The surface our binder covers is a groove-like stretch of two helices and the loops beside them, and it is strongly acidic. Carboxylates ring it, small polar residues sit between them, and a few greasy side chains offer something to bury. The target is a carrier domain-containing protein from Chloroflexota, and the binder is a minibinder of 83 residues. No one has measured binding here: structures and outcomes alike are computed by a prediction model.

The target's sequence: MDKQQIVDKVVQTVAEIQEASGRSAVGIGLSTRPVGGLEDFDSLNGVEATVMLSESLGVNIPEDCNPFISKDGKRALSVGEIADTISTYIGSEALVR

The binder we start from: SIVHSEAEIERKLRLIEQTAKNVAAILIKNRDRENVDATFDKLERKLAIELRNLEYDSEDVVNTMRSLVRKHRGVAKEGLARL

Predicted starting complex, target first:
Amino acid sequence: MDKQQIVDKVVQTVAEIQEASGRSAVGIGLSTRPVGGLEDFDSLNGVEATVMLSESLGVNIPEDCNPFISKDGKRALSVGEIADTISTYIGSEALVR
Amino acid sequence: SIVHSEAEIERKLRLIEQTAKNVAAILIKNRDRENVDATFDKLERKLAIELRNLEYDSEDVVNTMRSLVRKHRGVAKEGLARL
Repeated sequence: MDKQQIVDKVVQTVAEIQEASGRSAVGIGLSTRPVGGLEDFDSLNGVEATVMLSESLGVNIPEDCNPFISKDGKRALSVGEIADTISTYIGSEALVR
Repeated sequence: SIVHSEAEIERKLRLIEQTAKNVAAILIKNRDRENVDATFDKLERKLAIELRNLEYDSEDVVNTMRSLVRKHRGVAKEGLARL
């Protein structure tokens, strides 16, 4: 699964959360920061999205990882950064060092 | 120090319940009987960690979160049994 497929799933999942809650899902793209950048989307919605993505992508995202928020809890991640974080759990890259 | 209003706490609990409902709906949609318990266990643990990070982790809030998660785990099992 490539990064674009992960990005599409992140966008789809975030949009589904907004629509299920009666909120706008317009304009969600690579640079969108869902926590704080979308109507009433907070870090708990990040947990919601993470569990939904784990199920739809078949990935195990660690219990203490909320890919929607930086590790220090102070910065919301963009869709692109979220997809990068999730991609590290789908599979190992063979690294030639 | 962090002091949360009743309105802020109620909003967090509404989000938690909606999250549990959505997870149940996805499991039912996917006909995923095998992973119901594991998925809800993961959800509960992730929610507990996030509530702690937000400093919303009073005993009452955490117990209510666990109750909401348990409720919707049952909804998922019932929904899957009807398929």

On the target, the covered helices run through E16 to S21 and S43 to S56, and the loops contribute D40, D42 and I61 to N66. The binder answers with two helices of its own. What does each of its side chains need to be? We change one or two at a time, always on the running best. A swap that improves the prediction is kept; any other is undone before the next step.

## Step 1: L47F

Does L47F leave the binder binding the target better or worse than the running best? Worse, the model predicts. The binder's L47, on its second helix, rests against the target's V47. F47 keeps that contact and adds L44, yet nearby the binder's K42 loses its hydrogen bond to N60 and L43 its contact with V51. Perhaps the bulkier ring disturbs its neighbors.

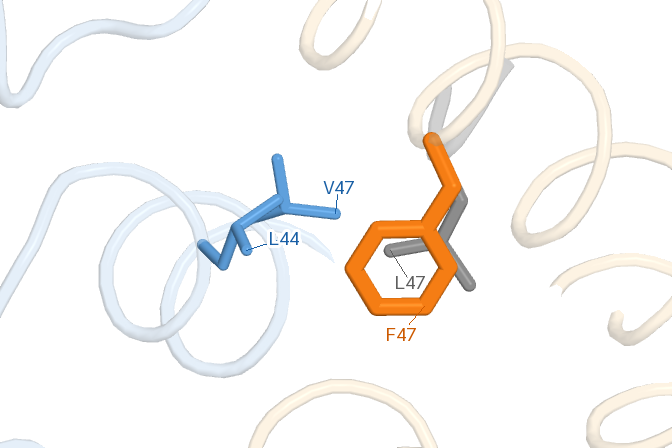
L47F on the binder, with the old side chain in gray, the new one in orange, and target residues L44 and V47 in blue. In every panel, a dashed line is a polar contact in that particular model; a bond that most other predictions lack is treated as absent in the text.

## Step 2: L54F

What does L54F do to the binder's affinity for the target? The predicted affinity decreases, and by a large margin. L54, further along the second helix, sits against the target's L44. F54 touches S43 instead, trading a greasy partner for a polar one, which probably suits an aromatic ring poorly. On the first helix, R11 loses its hydrogen bond to the backbone of D40, and V23 and I26 lose contacts with V51 and E55.

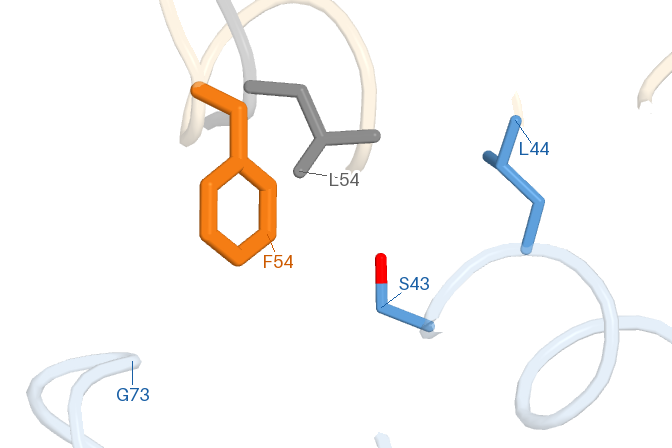
L54F on the binder, with target residues S43, L44 and G73.

## Step 3: K46V

Does the K46V variant bind the target less well than the running best? Yes, far less well, by prediction. The side chain of K46 hydrogen-bonds to the backbone of I61, P62 and C65 in the target's loop, and lies along E63. V46 still touches E63, and V47 too, but all three hydrogen bonds are gone. The likely reason is simple: valine's side chain has no polar group to make them.

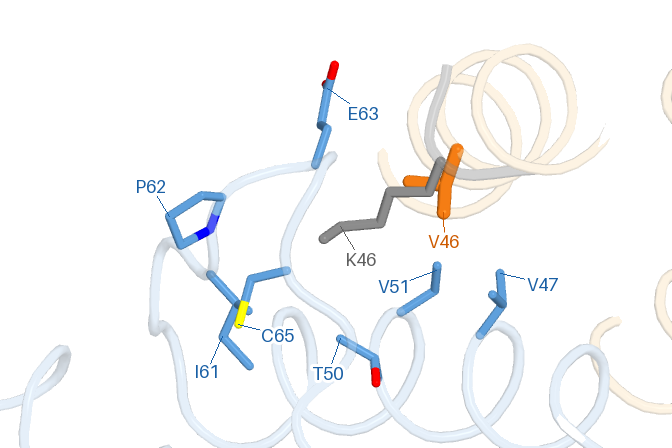
K46V on the binder, with target residues V47, T50, V51, I61, P62, E63 and C65.

## Step 4: E50S

Suppose E50S were present. Would this binder become a poorer binder of the target? Yes, a poorer one, the model expects. E50 sits mid-interface on the second helix, hydrogen-bonded to the target's S43 and N66 and resting against S43, L44 and V47. S50 keeps only a faint touch on L44 and V47, and the whole binder settles differently. Serine is probably too short to replace what glutamate does here.

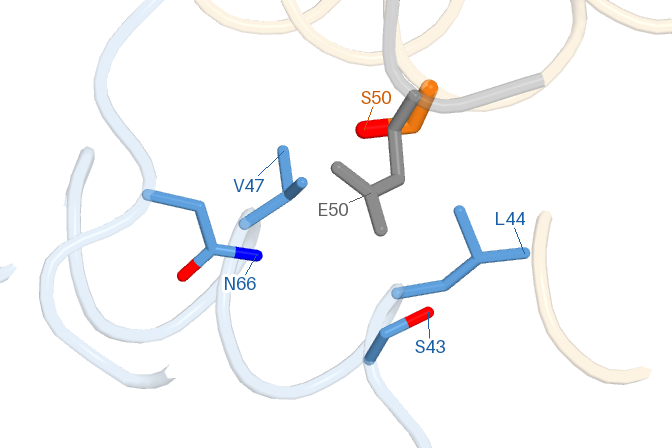
E50S on the binder, with target residues S43, L44, V47 and N66.

## Step 5: R11K + N22V

Do R11K + N22V together leave the binder better or worse than the running best? Worse, in the prediction. R11, on the first helix, pairs with the acids D40 and D42; K11 holds no lasting contact, though it carries the same charge. N22 hydrogen-bonds to the target's E48, while V22 merely lies against E48 and A20. Polar contacts vanish at both sites, a plausible cause, but the pair cannot tell us which swap costs more.

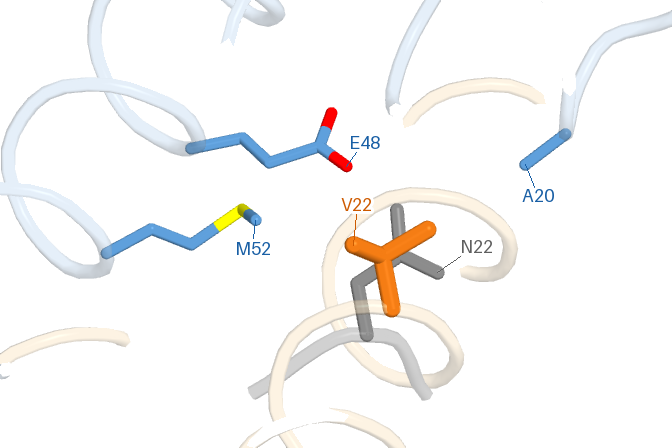
N22V on the binder, with target residues A20, E48 and M52.

## Step 6: Q18G + E50K

What do Q18G + E50K do to affinity? There is no discernible effect on the predicted affinity, so the running best stands. Q18 makes only light contact with S21 and E48, and G18 makes none. K50 keeps a hydrogen bond to S43 but loses the one to N66 and the contacts with L44 and V47. The binder also shifts: N22 and V23 gain contacts on the target's helices, while R11 and K12 lose salt bridges with D42. Gains and losses may offset each other, and neither swap can be judged alone.

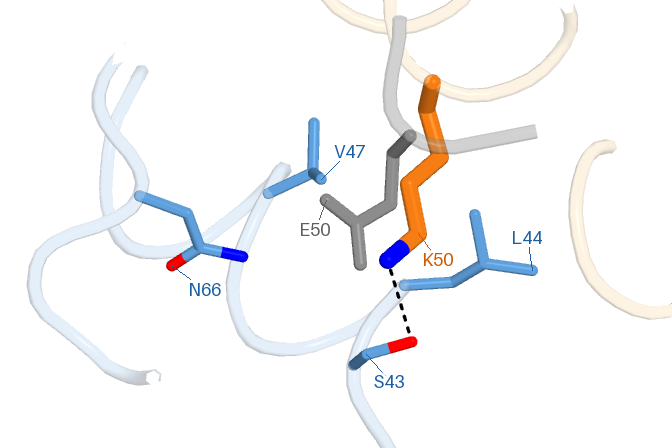
E50K on the binder, with target residues S43, L44, V47 and N66.

## Step 7: K46R

Does the K46R variant bind the target less well than the running best? No, it is predicted to bind better, and R46 is carried forward. Valine failed at this position; arginine keeps lysine's positive charge. It also keeps every contact K46 had: the backbone of I61, P62 and C65, and the side chain of E63. The contact list therefore doesn't explain the gain, especially as R11, V23 and I26 each lose a contact. Arginine's larger capacity for hydrogen bonding is one possible reason.

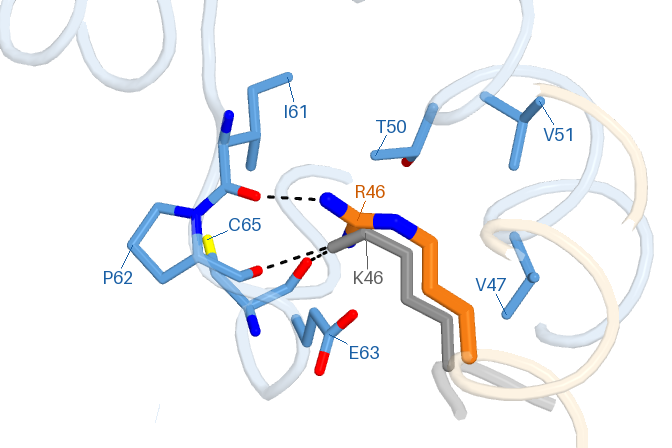
K46R on the binder, with target residues V47, T50, V51, I61, P62, E63 and C65.

## Step 8: T19S

Suppose T19S were present. Would the binder become a poorer one? No, a better one, the model predicts, and S19 joins R46 in the running best. T19, on the first helix, hydrogen-bonds to the target's E48 and rests against it. S19 does both as well, since serine retains the hydroxyl. The visible differences lie elsewhere: the binder's K42 now forms a salt bridge with E55, and its D32 no longer crowds that same acid. Better charge pairing may account for the gain.

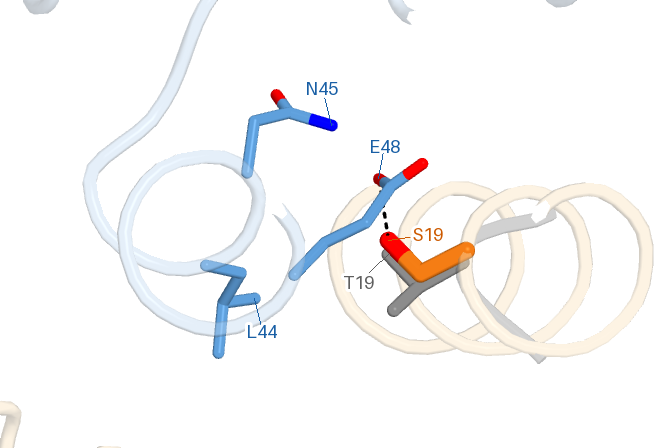
T19S on the binder, with target residues L44, N45 and E48.

## Step 9: R46K

Now put lysine back. Does R46K leave the binder better or worse than the running best? Worse, by prediction, which agrees with step 7. K46 keeps the hydrogen bonds to the backbone of I61, P62 and C65 and the contact with E63, but touches T50 where R46 touches V47. That is a small change, and the contacts alone hardly explain the loss.

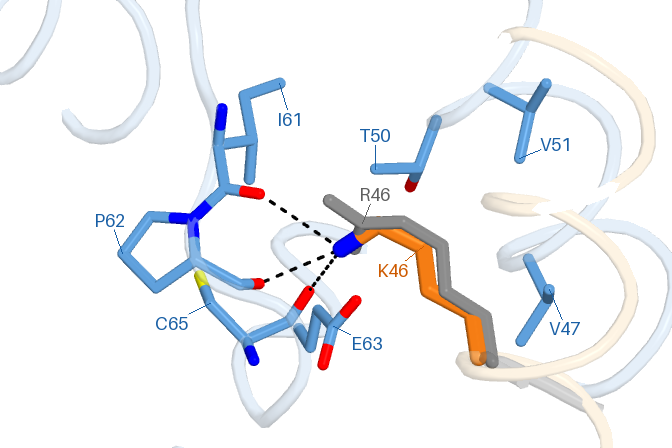
R46K on the binder, with target residues V47, T50, V51, I61, P62, E63 and C65.

## Step 10: E50D

What does E50D, which preserves the negative charge, do to affinity? The predicted affinity drops sharply. D50 still rests against L44 and V47, but the hydrogen bonds to the target's S43 and N66 are lost. Charge alone is evidently not enough in this model; aspartate's shorter side chain probably falls short.

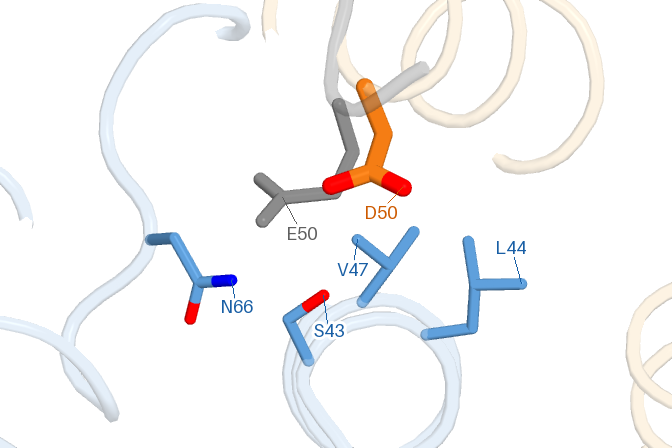
E50D on the binder, with target residues S43, L44, V47 and N66.

## Step 11: R46K + E50R

Does the R46K + E50R variant bind less well than the running best? Yes, far less well, the model predicts. K46 loses the hydrogen bond to the backbone of C65. R50 keeps S43, L44 and V47 but not the hydrogen bond to N66. R46K alone is already worse, though by less, so E50R probably adds to the damage; it is never tested by itself.

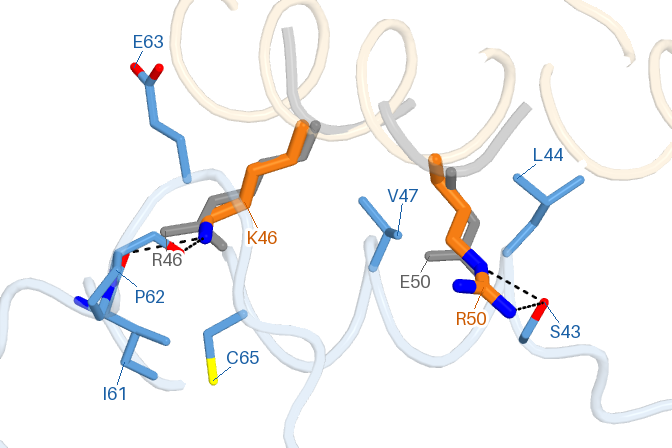
R46K + E50R on the binder, with target residues S43, L44, V47, I61, P62, E63 and C65.

## Step 12: Q18I

Suppose Q18I were present. Would this be a poorer binder? Yes, a poorer one, in the prediction. Q18 sits on the first helix against the target's S21, and I18 loses that contact. A greasy side chain probably has little to gain beside a small polar serine.

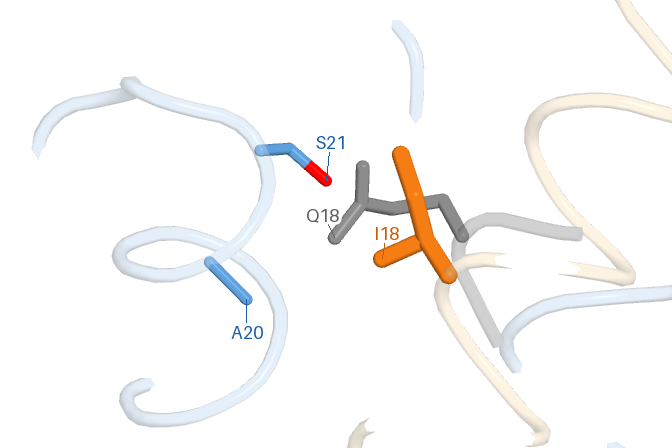
Q18I on the binder, with target residues A20 and S21.

## Step 13: T39V + R46Q

Do T39V + R46Q leave the binder better or worse than the running best? Worse, as modelled. V39 makes the same light contact with V51 and E55 as T39 did. Q46 is polar but uncharged: it hydrogen-bonds to the backbone of E63 alone, where R46 reaches I61, P62 and C65. The binder's K42 also gives up its salt bridge with E55. The lost charge at 46 is a likely contributor, though the swaps come as a pair.

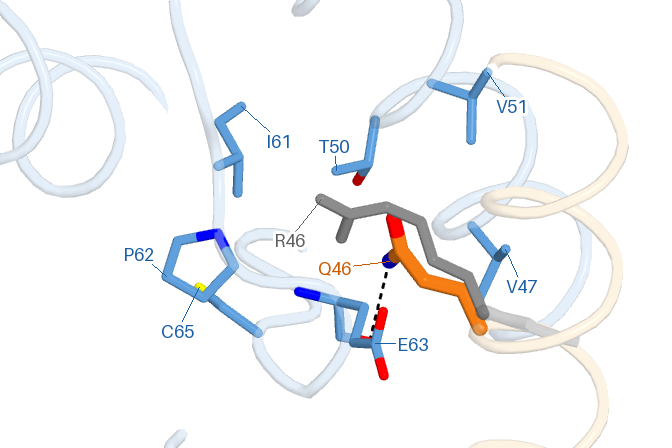
R46Q on the binder, with target residues V47, T50, V51, I61, P62, E63 and C65.

## Step 14: E50T

What does E50T do to affinity? The predicted affinity falls by a large margin. T50 touches only the target's V47; the hydrogen bonds to S43 and N66 are gone, and L54 loses its contact with L44. As with serine and aspartate, the side chain is probably too short.

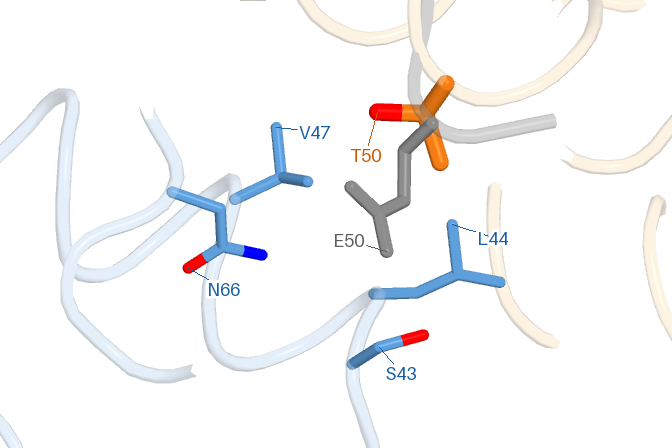
E50T on the binder, with target residues S43, L44, V47 and N66.

## Step 15: L43F + R46M

Does the L43F + R46M variant bind less well than the running best? Yes, less well, by prediction. F43 broadens L43's contact with V51 to include V47 and E48. M46 touches V47, T50 and E63 but makes none of R46's hydrogen bonds to the loop. Methionine's lack of charge probably matters, yet L43F is not isolated.

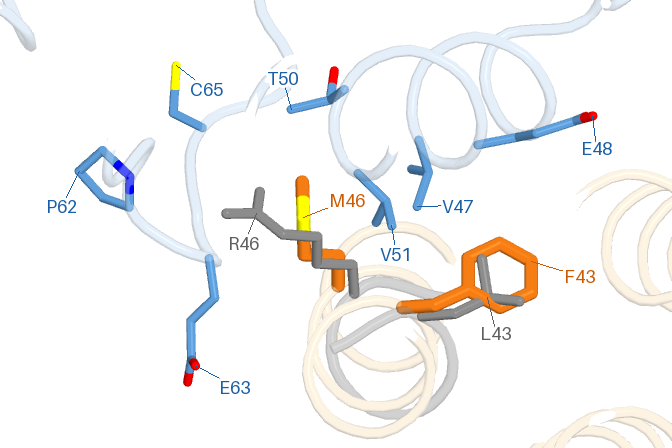
L43F + R46M on the binder, with target residues V47, E48, T50, V51, P62, E63 and C65.

## Step 16: N22R

Suppose N22R were present. Would the binder become a poorer one? No, about as good as before, the model says, so N22 stays. N22 hydrogen-bonds to S21 and E48. R22 keeps the bond to S21, forms a salt bridge with E48 and reaches I17 and A20. Against that, Q18 loses S21 and the binder's D32 again sits near E55, which may cancel the benefit.

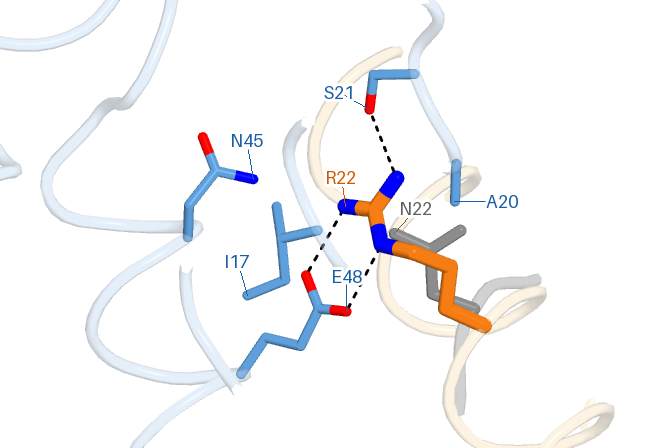
N22R on the binder, with target residues I17, A20, S21, N45 and E48.

## Step 17: N22D

And with the opposite charge, does N22D leave the binder better or worse than the running best? Worse, the model predicts. D22 still lies against the target's E48, but both hydrogen bonds are gone and two negative charges now face each other. Repulsion is the likely reason.

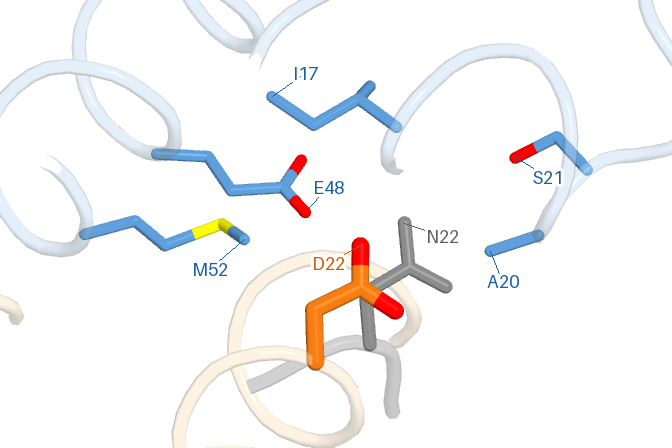
N22D on the binder, with target residues I17, A20, S21, E48 and M52.

## Step 18: L15N + I26W

What do L15N + I26W do to affinity? The predicted affinity increases, and both swaps are carried forward. On the first helix, L15 rests against the target's D42, and N15 touches D40 and D42 only lightly. I26 sits against M52; W26 covers both M52 and E55. The binder's L47 and L51 also gain contact with L44, although R11 loses its salt bridge with D42. Tryptophan's larger surface may be what helps, but the two swaps are not separated.

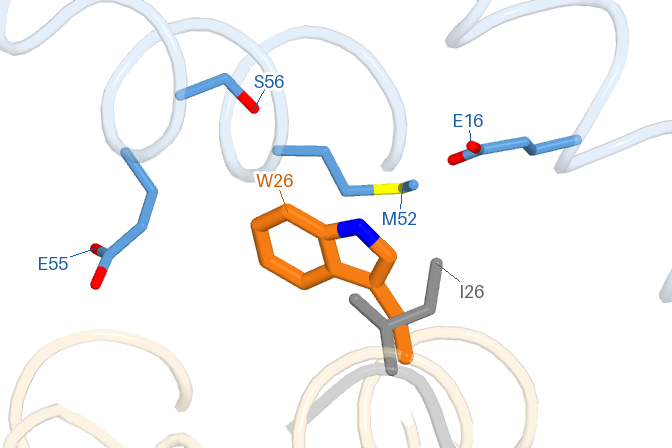
I26W on the binder, with target residues E16, M52, E55 and S56.

## What this target wants

The overall best is the starting design with L15N, T19S, I26W and K46R, predicted to be far better than the start.

The final binder: SIVHSEAEIERKLRNIEQSAKNVAAWLIKNRDRENVDATFDKLERRLAIELRNLEYDSEDVVNTMRSLVRKHRGVAKEGLARL

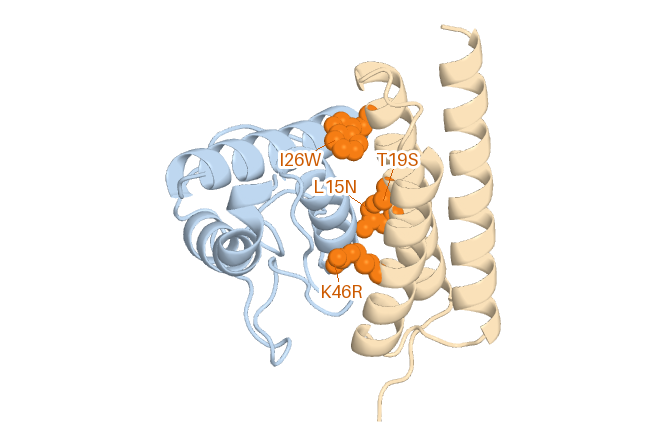
The whole final complex, with the target in pale blue, the binder in pale orange, and the side chains that differ from the start as orange spheres.

What do the predictions favor? At binder position 46, facing the target's acidic loop, they favor a long, positively charged side chain that hydrogen-bonds to the loop's backbone: arginine over lysine, with valine far worse. Glutamine and methionine also lose, though each arrives with another swap. At 50 they favor glutamate, bonded to S43 and N66. Serine, threonine and aspartate are worse, while lysine and arginine appear only in pairs.

Along the first helix, the target's E48 favors polar or positive partners: serine at 19, asparagine or arginine at 22, and not aspartate. Glutamine at 18 is preferred to isoleucine. Near M52 and E55, a broad tryptophan at 26 looks promising, with the doubt that L15N came along. Against L44 and V47, leucines at 47 and 54 are favored over phenylalanine.

So the predictions favor matching the acids with positive or hydrogen-bonding groups, and keeping the greasy contacts leucine-sized where they already fit. They warn against adding negative charge beside E48, and against shortening the side chain at 50. Whether any of these binders truly binds remains unknown.